The target is a glutamate/phenylalanine/leucine/valine/L-tryptophan dehydrogenase C-terminal domain-containing protein.

Target sequence: MKELLKKFENKTPEVVFQWKDSETEAKGWVVINSLRGGAAGGGTRMRVGLDQHEVTSLAKTMEVKFTVSGPPIGGAKSGINFDPNDPRKAGVLKRWYEAVTPLLKHYYGTGGDLNVDEIHEVIPITEDCGVWHPQEGVFNGHYQPREAQKINRIGQLRQGVLKAIEDEKYSPDVHKKYVVADMITGYGVAESVKHYFDIYGGELKGKRVIVQGWGNVGSAGAYYLAQEGAKIVGIIDRVGGLINENGFTFEEIKQLFINKNGNALNAPICFLLTKLMLKFGPKI

Starting binder sequence: MYIYSADEDIDKISLFGSSEDDKEEYKEYLKTDSGKLFKELIKKLVKKDPKNPLIPIYNGKNASIP

Modelled complex:
Amino acid sequence: MKELLKKFENKTPEVVFQWKDSETEAKGWVVINSLRGGAAGGGTRMRVGLDQHEVTSLAKTMEVKFTVSGPPIGGAKSGINFDPNDPRKAGVLKRWYEAVTPLLKHYYGTGGDLNVDEIHEVIPITEDCGVWHPQEGVFNGHYQPREAQKINRIGQLRQGVLKAIEDEKYSPDVHKKYVVADMITGYGVAESVKHYFDIYGGELKGKRVIVQGWGNVGSAGAYYLAQEGAKIVGIIDRVGGLINENGFTFEEIKQLFINKNGNALNAPICFLLTKLMLKFGPKI
Amino acid sequence: MYIYSADEDIDKISLFGSSEDDKEEYKEYLKTDSGKLFKELIKKLVKKDPKNPLIPIYNGKNASIP
């Protein structure tokens, strides 16, 4: 045990990225201890006096956490040696996330840590850099929706996307003969959300979901998420919206799926009596 | 994918993914009647239960096309 821990602690990280800001004295590091499972995860820390050795130690700690508690990915960490109370902090973070964007797209899922606010700093800045979510790198490297992509490609090559789904687990109504093409993309969206919680902890069950669009993707995504116990609390289409702050039941979502009119909601009157319904008028 | 929590700045949140084209599509969507409703519903839902995360699902580039 002791000898294995020393070997682990002394193992060279697989990736070390070093950065120096062009406008300030800020220096930064991303350390990926390993890319086991195709990706690594860990937050961004900012503190005066932070160095590569400390970031490396934290990345190894993250790998121990993931080894003990899951998900089965490598440990990483990033850090910026800069004063978090300096009014130039926002500029430093912007240039930092611009520089590390290639890692954030494919290998490294990040978030907030000491003195870096995930909600108000990491998320908006990384989105401005073209990163869909700070953890996109883990999604693309580890949880890529390969089963949905594989099924879609196999179906297209073998013309299987027009086959009716006969399994009651996957079809909202087997007698309606919904085909693979109707459901597969929305299934992939739902699986991606499930795997997010597998990576970062927590449970999908009970989480609130708002859906924009009621075509094949949005409606099937909502269907499979509700099937897993998520609470669909809002649905917006091109003609209006439905809201239930307590969440629509799975049976209600199934009926909204079955009754949709092309890409538009077609809500039964009982939903209208208990829900807020907003309409869009013609602009021309 | 993005997960909302309390005190989110809705104007800064991207629901389209990471590309510059996706960000521009989202900004244009927010100017439509549907986009304004989407913003208002997110604000309302977050305010009603600020401790329970809100997961947005965006139906891609075809949300406003028949």

All structures and binding outcomes here come from computed predictions of the interface, not from measurement.

The first mutant carries alanine in place of the binder's Phe16 and glutamine in place of Leu45. Phe16, in a loop, has no stable contact with the target. Leu45, in the second helix, lies against the target's Ile210, Val233 and Ile243, and its backbone hydrogen-bonds to Arg208. Relative to the starting design, the mutant is predicted to bind better, and it becomes the baseline, the best design so far. The binder shifts, and Gln45 adds hydrogen bonds to the target's Arg208 and the backbone of Glu245, while Ala16 makes no steady contact. An amide may suit this border between nonpolar and charged surface, although neither substitution is tested alone.

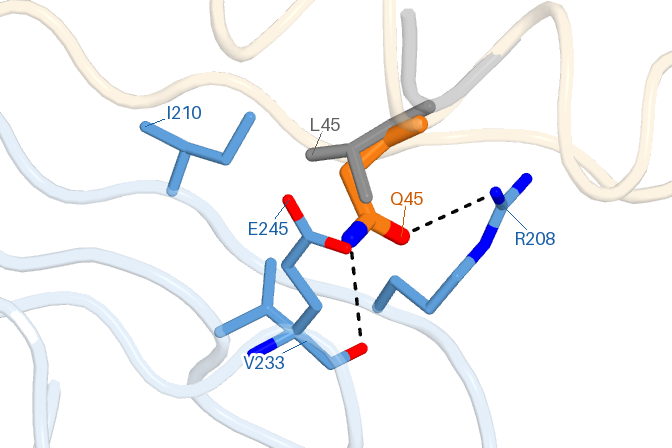
Glutamine in place of Leu45 beside the target's Arg208, Ile210, Val233 and Glu245, with the old side chain gray, the new one orange and target residues blue. Throughout, dashed lines are the polar contacts of just the one model drawn; only those that persist from model to model count as bonds in the text.

The next mutant has arginine in place of Phe38 and alanine in place of Leu54. Phe38, in the second helix, touches the target's Ile210, Gln212 and Ile236; Leu54, in the second strand, touches Arg208 and Ile210. Should both substitutions be made, recognition of the target is predicted to deteriorate sharply. No reliable pose emerges, so new contacts cannot be described. Adding a charge and shortening a side chain plausibly both weaken the nonpolar cover over the target's Ile210.

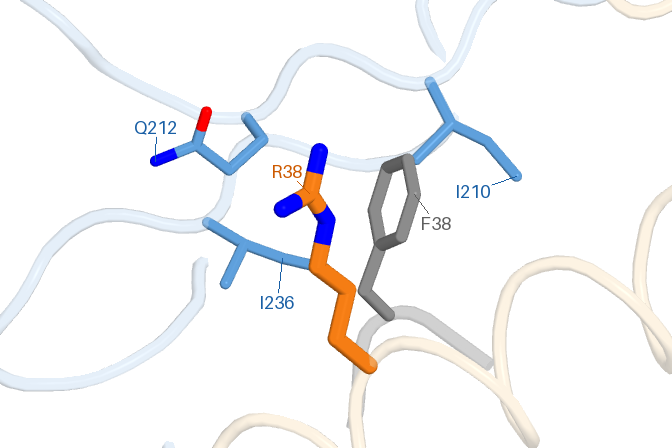
Arginine in place of Phe38, with the target's Ile210, Gln212 and Ile236.

Glutamine in place of Leu41 is paired with histidine in place of Asn52. The helical Leu41 rests on the target's Ile210 and Ile243, while the loop residue Asn52 touches Lys207 and bonds through its backbone to Arg208. For binding, the pair is predicted to be highly unfavorable. The model again cannot place the binder with confidence. An amide may be poorly accommodated between two isoleucines, but the histidine could also contribute.

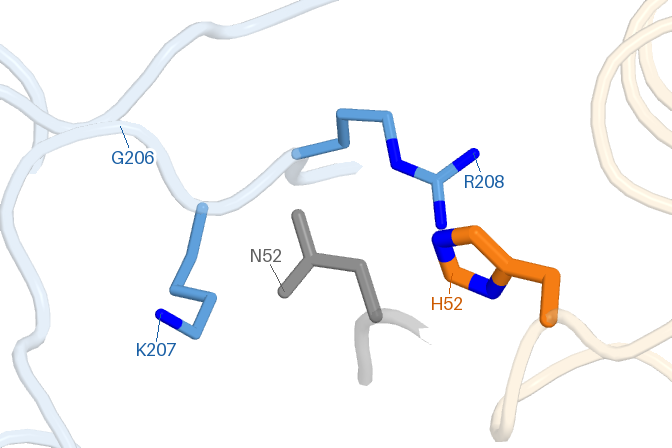
Histidine in place of Asn52, with the target's Gly206, Lys207 and Arg208.

Another mutant combines asparagine in place of Asp49 with phenylalanine in place of Ile55. The loop backbone at Asp49 bonds to the target's Arg208. Ile55, in the second strand, pairs with the backbone of the target's Arg208 and Ile210, and contacts Val193, Phe197, Lys207 and Val209. Predicted binding under these substitutions is impaired. Both positions keep their contacts and Phe55 also reaches the target's Tyr196, but the binder moves and its Ile3 loses that tyrosine. The ring may be too bulky, though the removal of a negative charge near Arg208 could also matter.

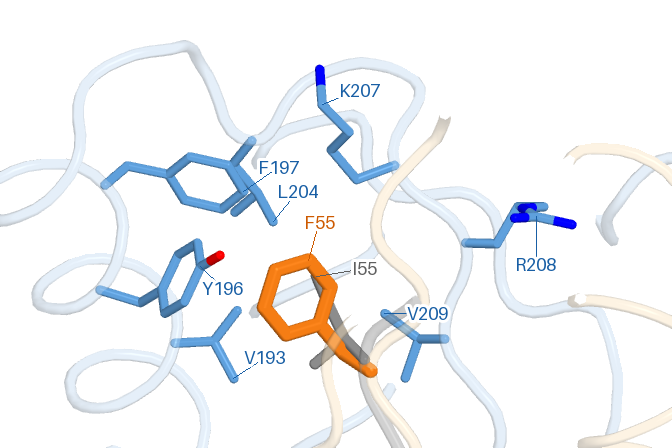
Phenylalanine in place of Ile55, with target residues including Val193, Tyr196, Phe197 and Val209.

Valine in place of Pro56 alters a second-strand residue that only grazes the target's Ile210. This mutant's modelled engagement with the target intensifies, and it becomes the baseline. Val56 is just as peripheral, so its own contacts do not explain the result. The pose adjusts, with the binder's Ile57 exchanging the target's Val209 for Val211. Valine favors extended structure and restores the backbone NH that proline lacks, which may steady the strand that pairs with the target.

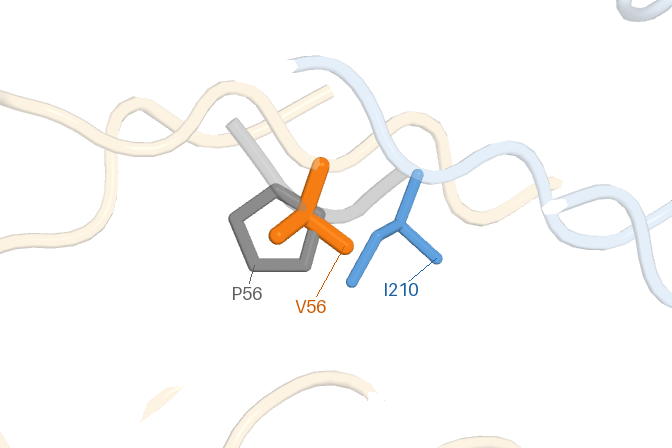
Valine in place of Pro56, beside the target's Ile210.

The following mutant has isoleucine in place of Ser64, in the third strand, and lysine in place of the terminal Pro66. Neither original residue has a persistent target contact. Relative to the baseline, the mutant is predicted to bind better, and both substitutions are carried forward. Ile64 now lies against the target's Tyr196, and Lys66 hydrogen-bonds to it. As the binder resettles, its Met1 also reaches Tyr196, and its Tyr29 gains a hydrogen bond to the target's Gln212 while its Asn59 loses its bonds there. Engaging both the ring and the polar character of Tyr196 may explain the gain, which belongs to the pair.

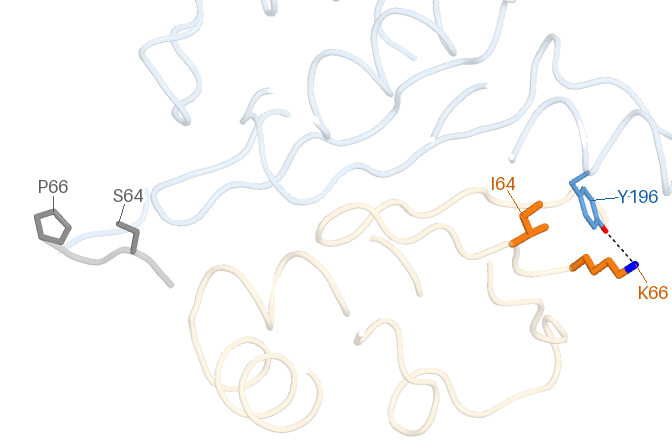
Isoleucine in place of Ser64 and lysine in place of Pro66, with the target's Tyr196.

Glutamate in place of Asp49 lengthens the loop residue whose backbone bonds to the target's Arg208. Should this substitution be made, recognition is expected to continue essentially unaltered, so the baseline stands. Glu49 keeps the bond and also leans against the arginine. With charge and backbone bonding conserved, the extra reach appears to matter little.

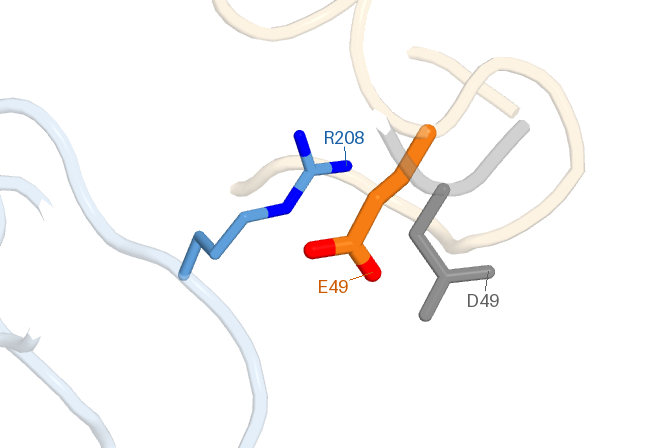
Glutamate in place of Asp49, with the target's Arg208.

Asparagine in place of Asp33 removes a charge from a second-helix position that just brushes the target's Phe280. The prediction is of no appreciable effect on binding, and Asp33 is retained. Asn33 makes the same marginal contact, suggesting that this charge contributes little at the rim of the interface.

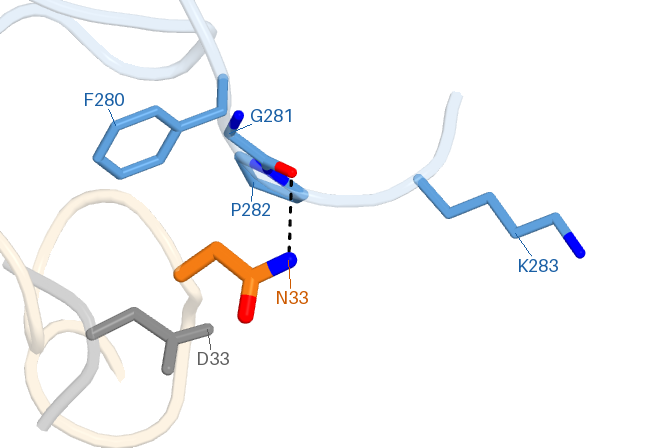
Asparagine in place of Asp33, with the target's Phe280, Gly281, Pro282 and Lys283.

Arginine is next introduced in place of both Tyr29 and Lys48. Tyr29, in the first helix, contacts and hydrogen-bonds to the target's Gln212; Lys48, in the second, bonds to the backbone of Glu245. Binding under these substitutions is predicted to be impaired. Arg48 forms a salt bridge with the target's Glu245 and a hydrogen bond to Asn246, but Arg29 gives up Gln212 and sits near the target's Arg238. The binder's Ser34 also loses its bond to the target's Asp237. Repulsion and lost bonds plausibly outweigh the new salt bridge.

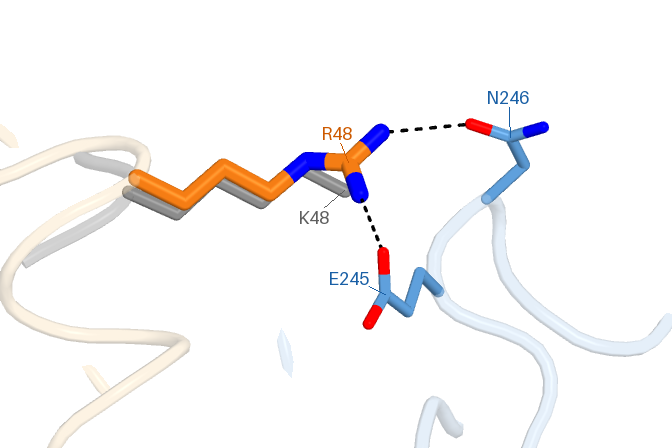
Arginine in place of Lys48, with the target's Glu245 and Asn246.

Phenylalanine in place of Gln45 is combined with glycine in place of Ile64. Gln45 hydrogen-bonds to the target's Arg208 and touches Ile210 and Val233, while Ile64 rests on Tyr196. The mutant's computed engagement with the target fades markedly. In the shifted pose, Phe45 adds contacts with the target's Ile243 and Glu245 but keeps only its backbone bond to Arg208, which the binder's Lys47 now approaches with like charge. Gly64 bonds to the target's Asn263 instead of touching Tyr196, and the binder's Met1 also leaves the tyrosine. Either loss could be responsible.

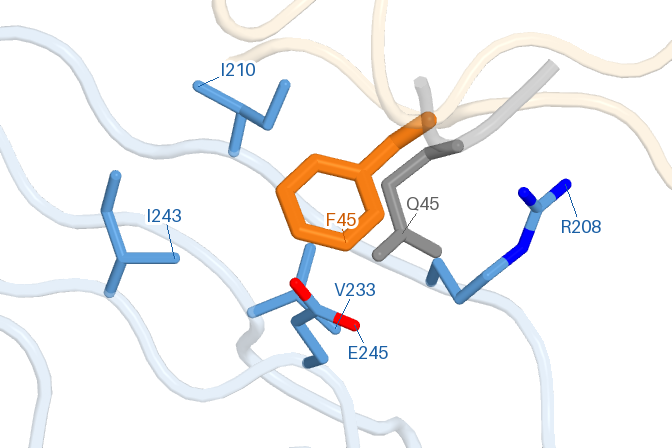
Phenylalanine in place of Gln45, with the target's Arg208, Ile210, Val233, Ile243 and Glu245.

The next mutant has methionine in place of Ile55 and isoleucine in place of Gly60. The Ile55 side chain contacts the target's Val193, Phe197 and Val209, whereas Gly60, in a loop, only skims Val189 and Val217. Relative to the baseline, this mutant is expected to bind far worse. Met55 preserves the strand pairing but touches only Phe197, Ile60 finds no steady partner, and the binder shifts, drawing its Met1 off the target's Tyr196. An unbranched chain may fill the site poorly, or the loop may need glycine's flexibility.

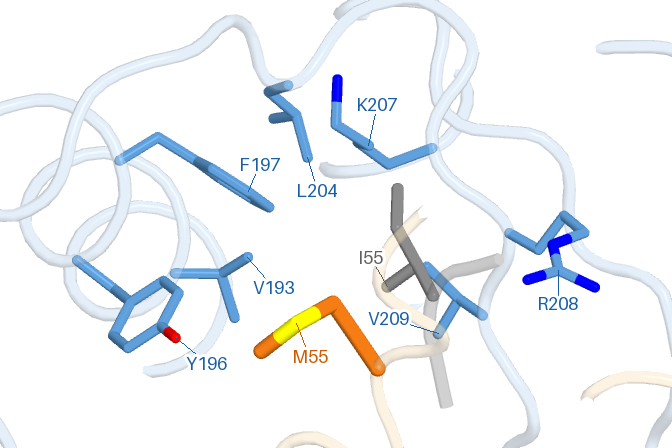
Methionine in place of Ile55, with target residues including Val193, Phe197 and Val209.

Alanine in place of both Ile55 and Gly60 changes the same two positions, one seated against the target's Val193, Phe197 and Val209, the other scarcely in contact. Should these substitutions be made, recognition is predicted to deteriorate severely. The pose moves, and Ala55 keeps its backbone bonds and the Phe197 contact but loses both valines; Ala60 has no lasting contact. Strand pairing alone appears insufficient, although this mutant also sacrifices the glycine, so the two effects remain entangled.

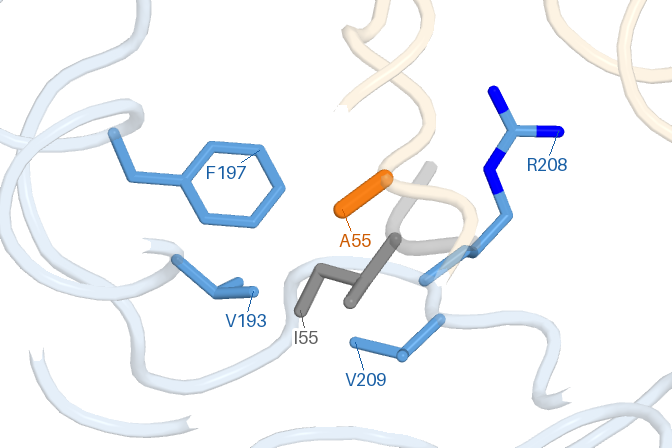
Alanine in place of Ile55, with the target's Val193, Phe197, Arg208 and Val209.

Methionine in place of Ser34 accompanies phenylalanine in place of Leu37, both in the second helix. Ser34 bonds to the backbone of the target's Asp237 and touches Arg238 and Phe280; Leu37 meets Ile236, Leu278 and Phe280. The predicted effect on binding is strongly unfavorable. The binder is displaced, with Met34 touching only the target's Gly240 and Phe37 lying on Ile236 and Ile243. Losing the hydrogen bond and both contacts with Phe280 suggests that this stretch fits better with the smaller residues.

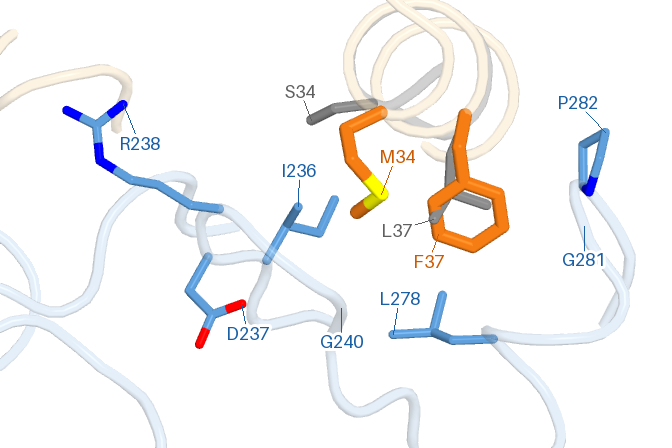
Methionine in place of Ser34 and phenylalanine in place of Leu37, with target residues including Ile236, Asp237, Gly240 and Leu278.

Glutamate in place of Asp49 returns, now with glycine in place of Ile57. Asp49 has its backbone bond to the target's Arg208; Ile57, in the second strand, contacts Val189 and Val211 and pairs with the backbone of Ile210 and Gln212. Predicted binding under this combination is impaired. Glu49 behaves as before, and Gly57 keeps the pairing but loses both valines. Since the glutamate alone has no appreciable effect, the glycine is the likely cause, presumably through lost packing and a more flexible strand.

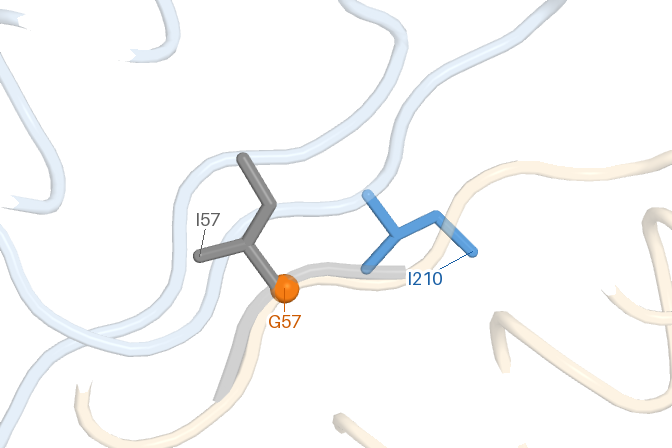
Glycine in place of Ile57, with the target's Ile210.

Aspartate in place of Leu54 changes the strand residue lying across the target's Arg208 and Ile210. This mutant's engagement with the target is predicted to fade drastically. The calculation yields no dependable arrangement of the complex. Although aspartate could in principle pair with the arginine, the position appears to need nonpolar bulk against Ile210, consistent with the earlier mutant containing Ala54.

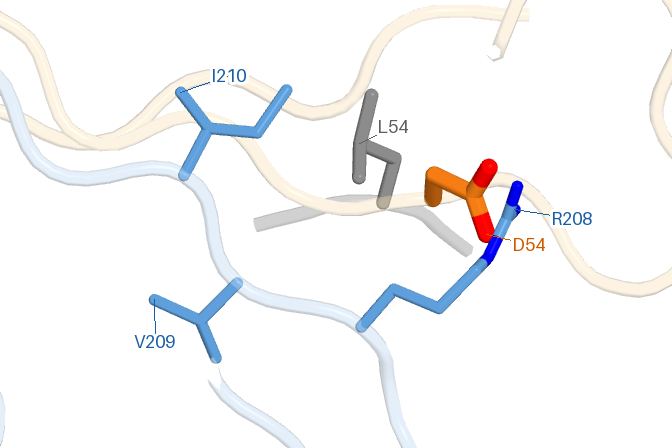
Aspartate in place of Leu54, with the target's Arg208, Val209 and Ile210.

Methionine in place of Ile64 exchanges one hydrophobic residue for another where the third strand meets the target's Tyr196. Relative to the baseline, the mutant is predicted to bind much worse. Met64 holds no steady contact, and the binder also loses the contact of Met1 with the target's Tyr196 and the bond from Tyr29 to the target's Gln212. Hydrophobicity alone seems insufficient: isoleucine's branched shape may hold this strand against the tyrosine in a way that serine, glycine and methionine do not.

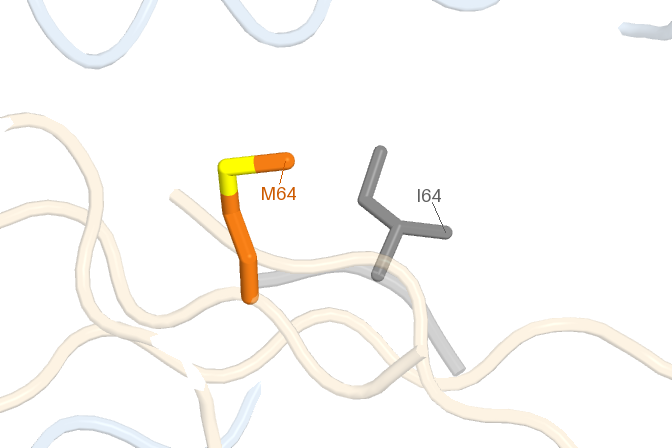
Methionine in place of Ile64, with no target residue near enough to be drawn.

Lysine in place of Leu54 is paired with methionine in place of Tyr58, both in the second strand. Leu54 covers the target's Arg208 and Ile210, and Tyr58 rests on Gln212. Should both substitutions be made, recognition is expected to deteriorate greatly. Met58 still touches Gln212, but Lys54 leaves Ile210 and only grazes Arg208. The pose shifts, and the binder's Tyr29, Asp49 and Lys66 lose their hydrogen bonds to the target. Loss of the leucine would fit the other mutants at position 54, though a contribution from Met58 cannot be excluded.

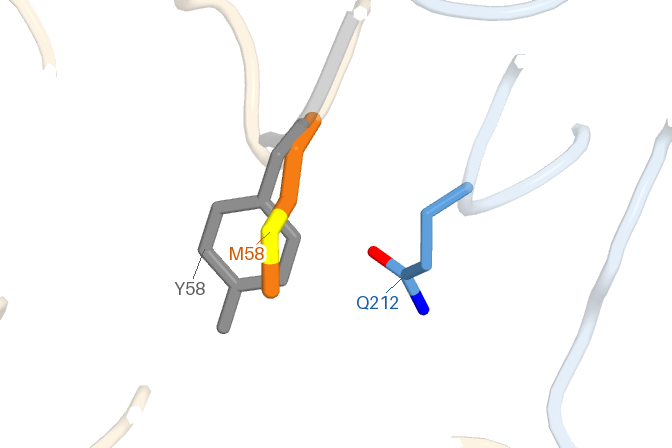
Methionine in place of Tyr58, with the target's Gln212.

The best design overall carries alanine in place of Phe16, glutamine in place of Leu45, valine in place of Pro56, isoleucine in place of Ser64 and lysine in place of Pro66. Its interface is modelled with confidence, and it is predicted to bind far better than the starting design.

Final binder sequence: MYIYSADEDIDKISLAGSSEDDKEEYKEYLKTDSGKLFKELIKKQVKKDPKNPLIVIYNGKNAIIK

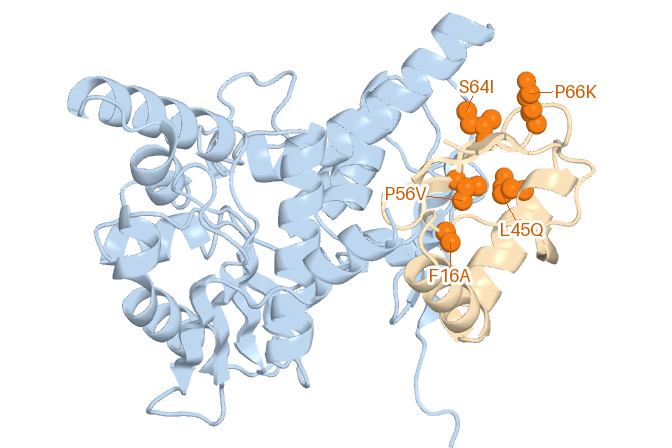
The whole final complex, with the target pale blue, the binder pale orange and the side chains that differ from the start as orange spheres.

The predictions favor a binder whose second strand pairs with the target's backbone from Arg208 to Gln212, with nonpolar side chains on both faces. Leu54 covers the target's Ile210, Ile55 and Ile57 meet the surface formed by Val189, Val193, Phe197, Val209 and Val211, and valine is preferred to proline between them. The binder's Leu37, Phe38, Leu41 and Ile42 extend the hydrophobic cover over the target's Ile210, Ile236, Ile243 and Phe280.

Around this core, the favored design has polar partners: the small Ser34 for the target's Asp237, Tyr29 for Gln212, Gln45 for Arg208, and Lys44 and Lys48 for Glu245. The target's Tyr196 is best served by the branched Ile64, accompanied by Met1, Ile3 and the hydrogen-bonding Lys66. Binder positions 33 and 49 tolerate the conservative changes tested singly.

The predictions most directly disfavor aspartate at binder position 54, glycine at 57 and methionine at 64. Paired substitutions further caution against charged or polar residues in the hydrophobic core, extra bulk at 34 and 37, replacing Ile55 or Gly60, and placing positive charge beside the target's Arg238.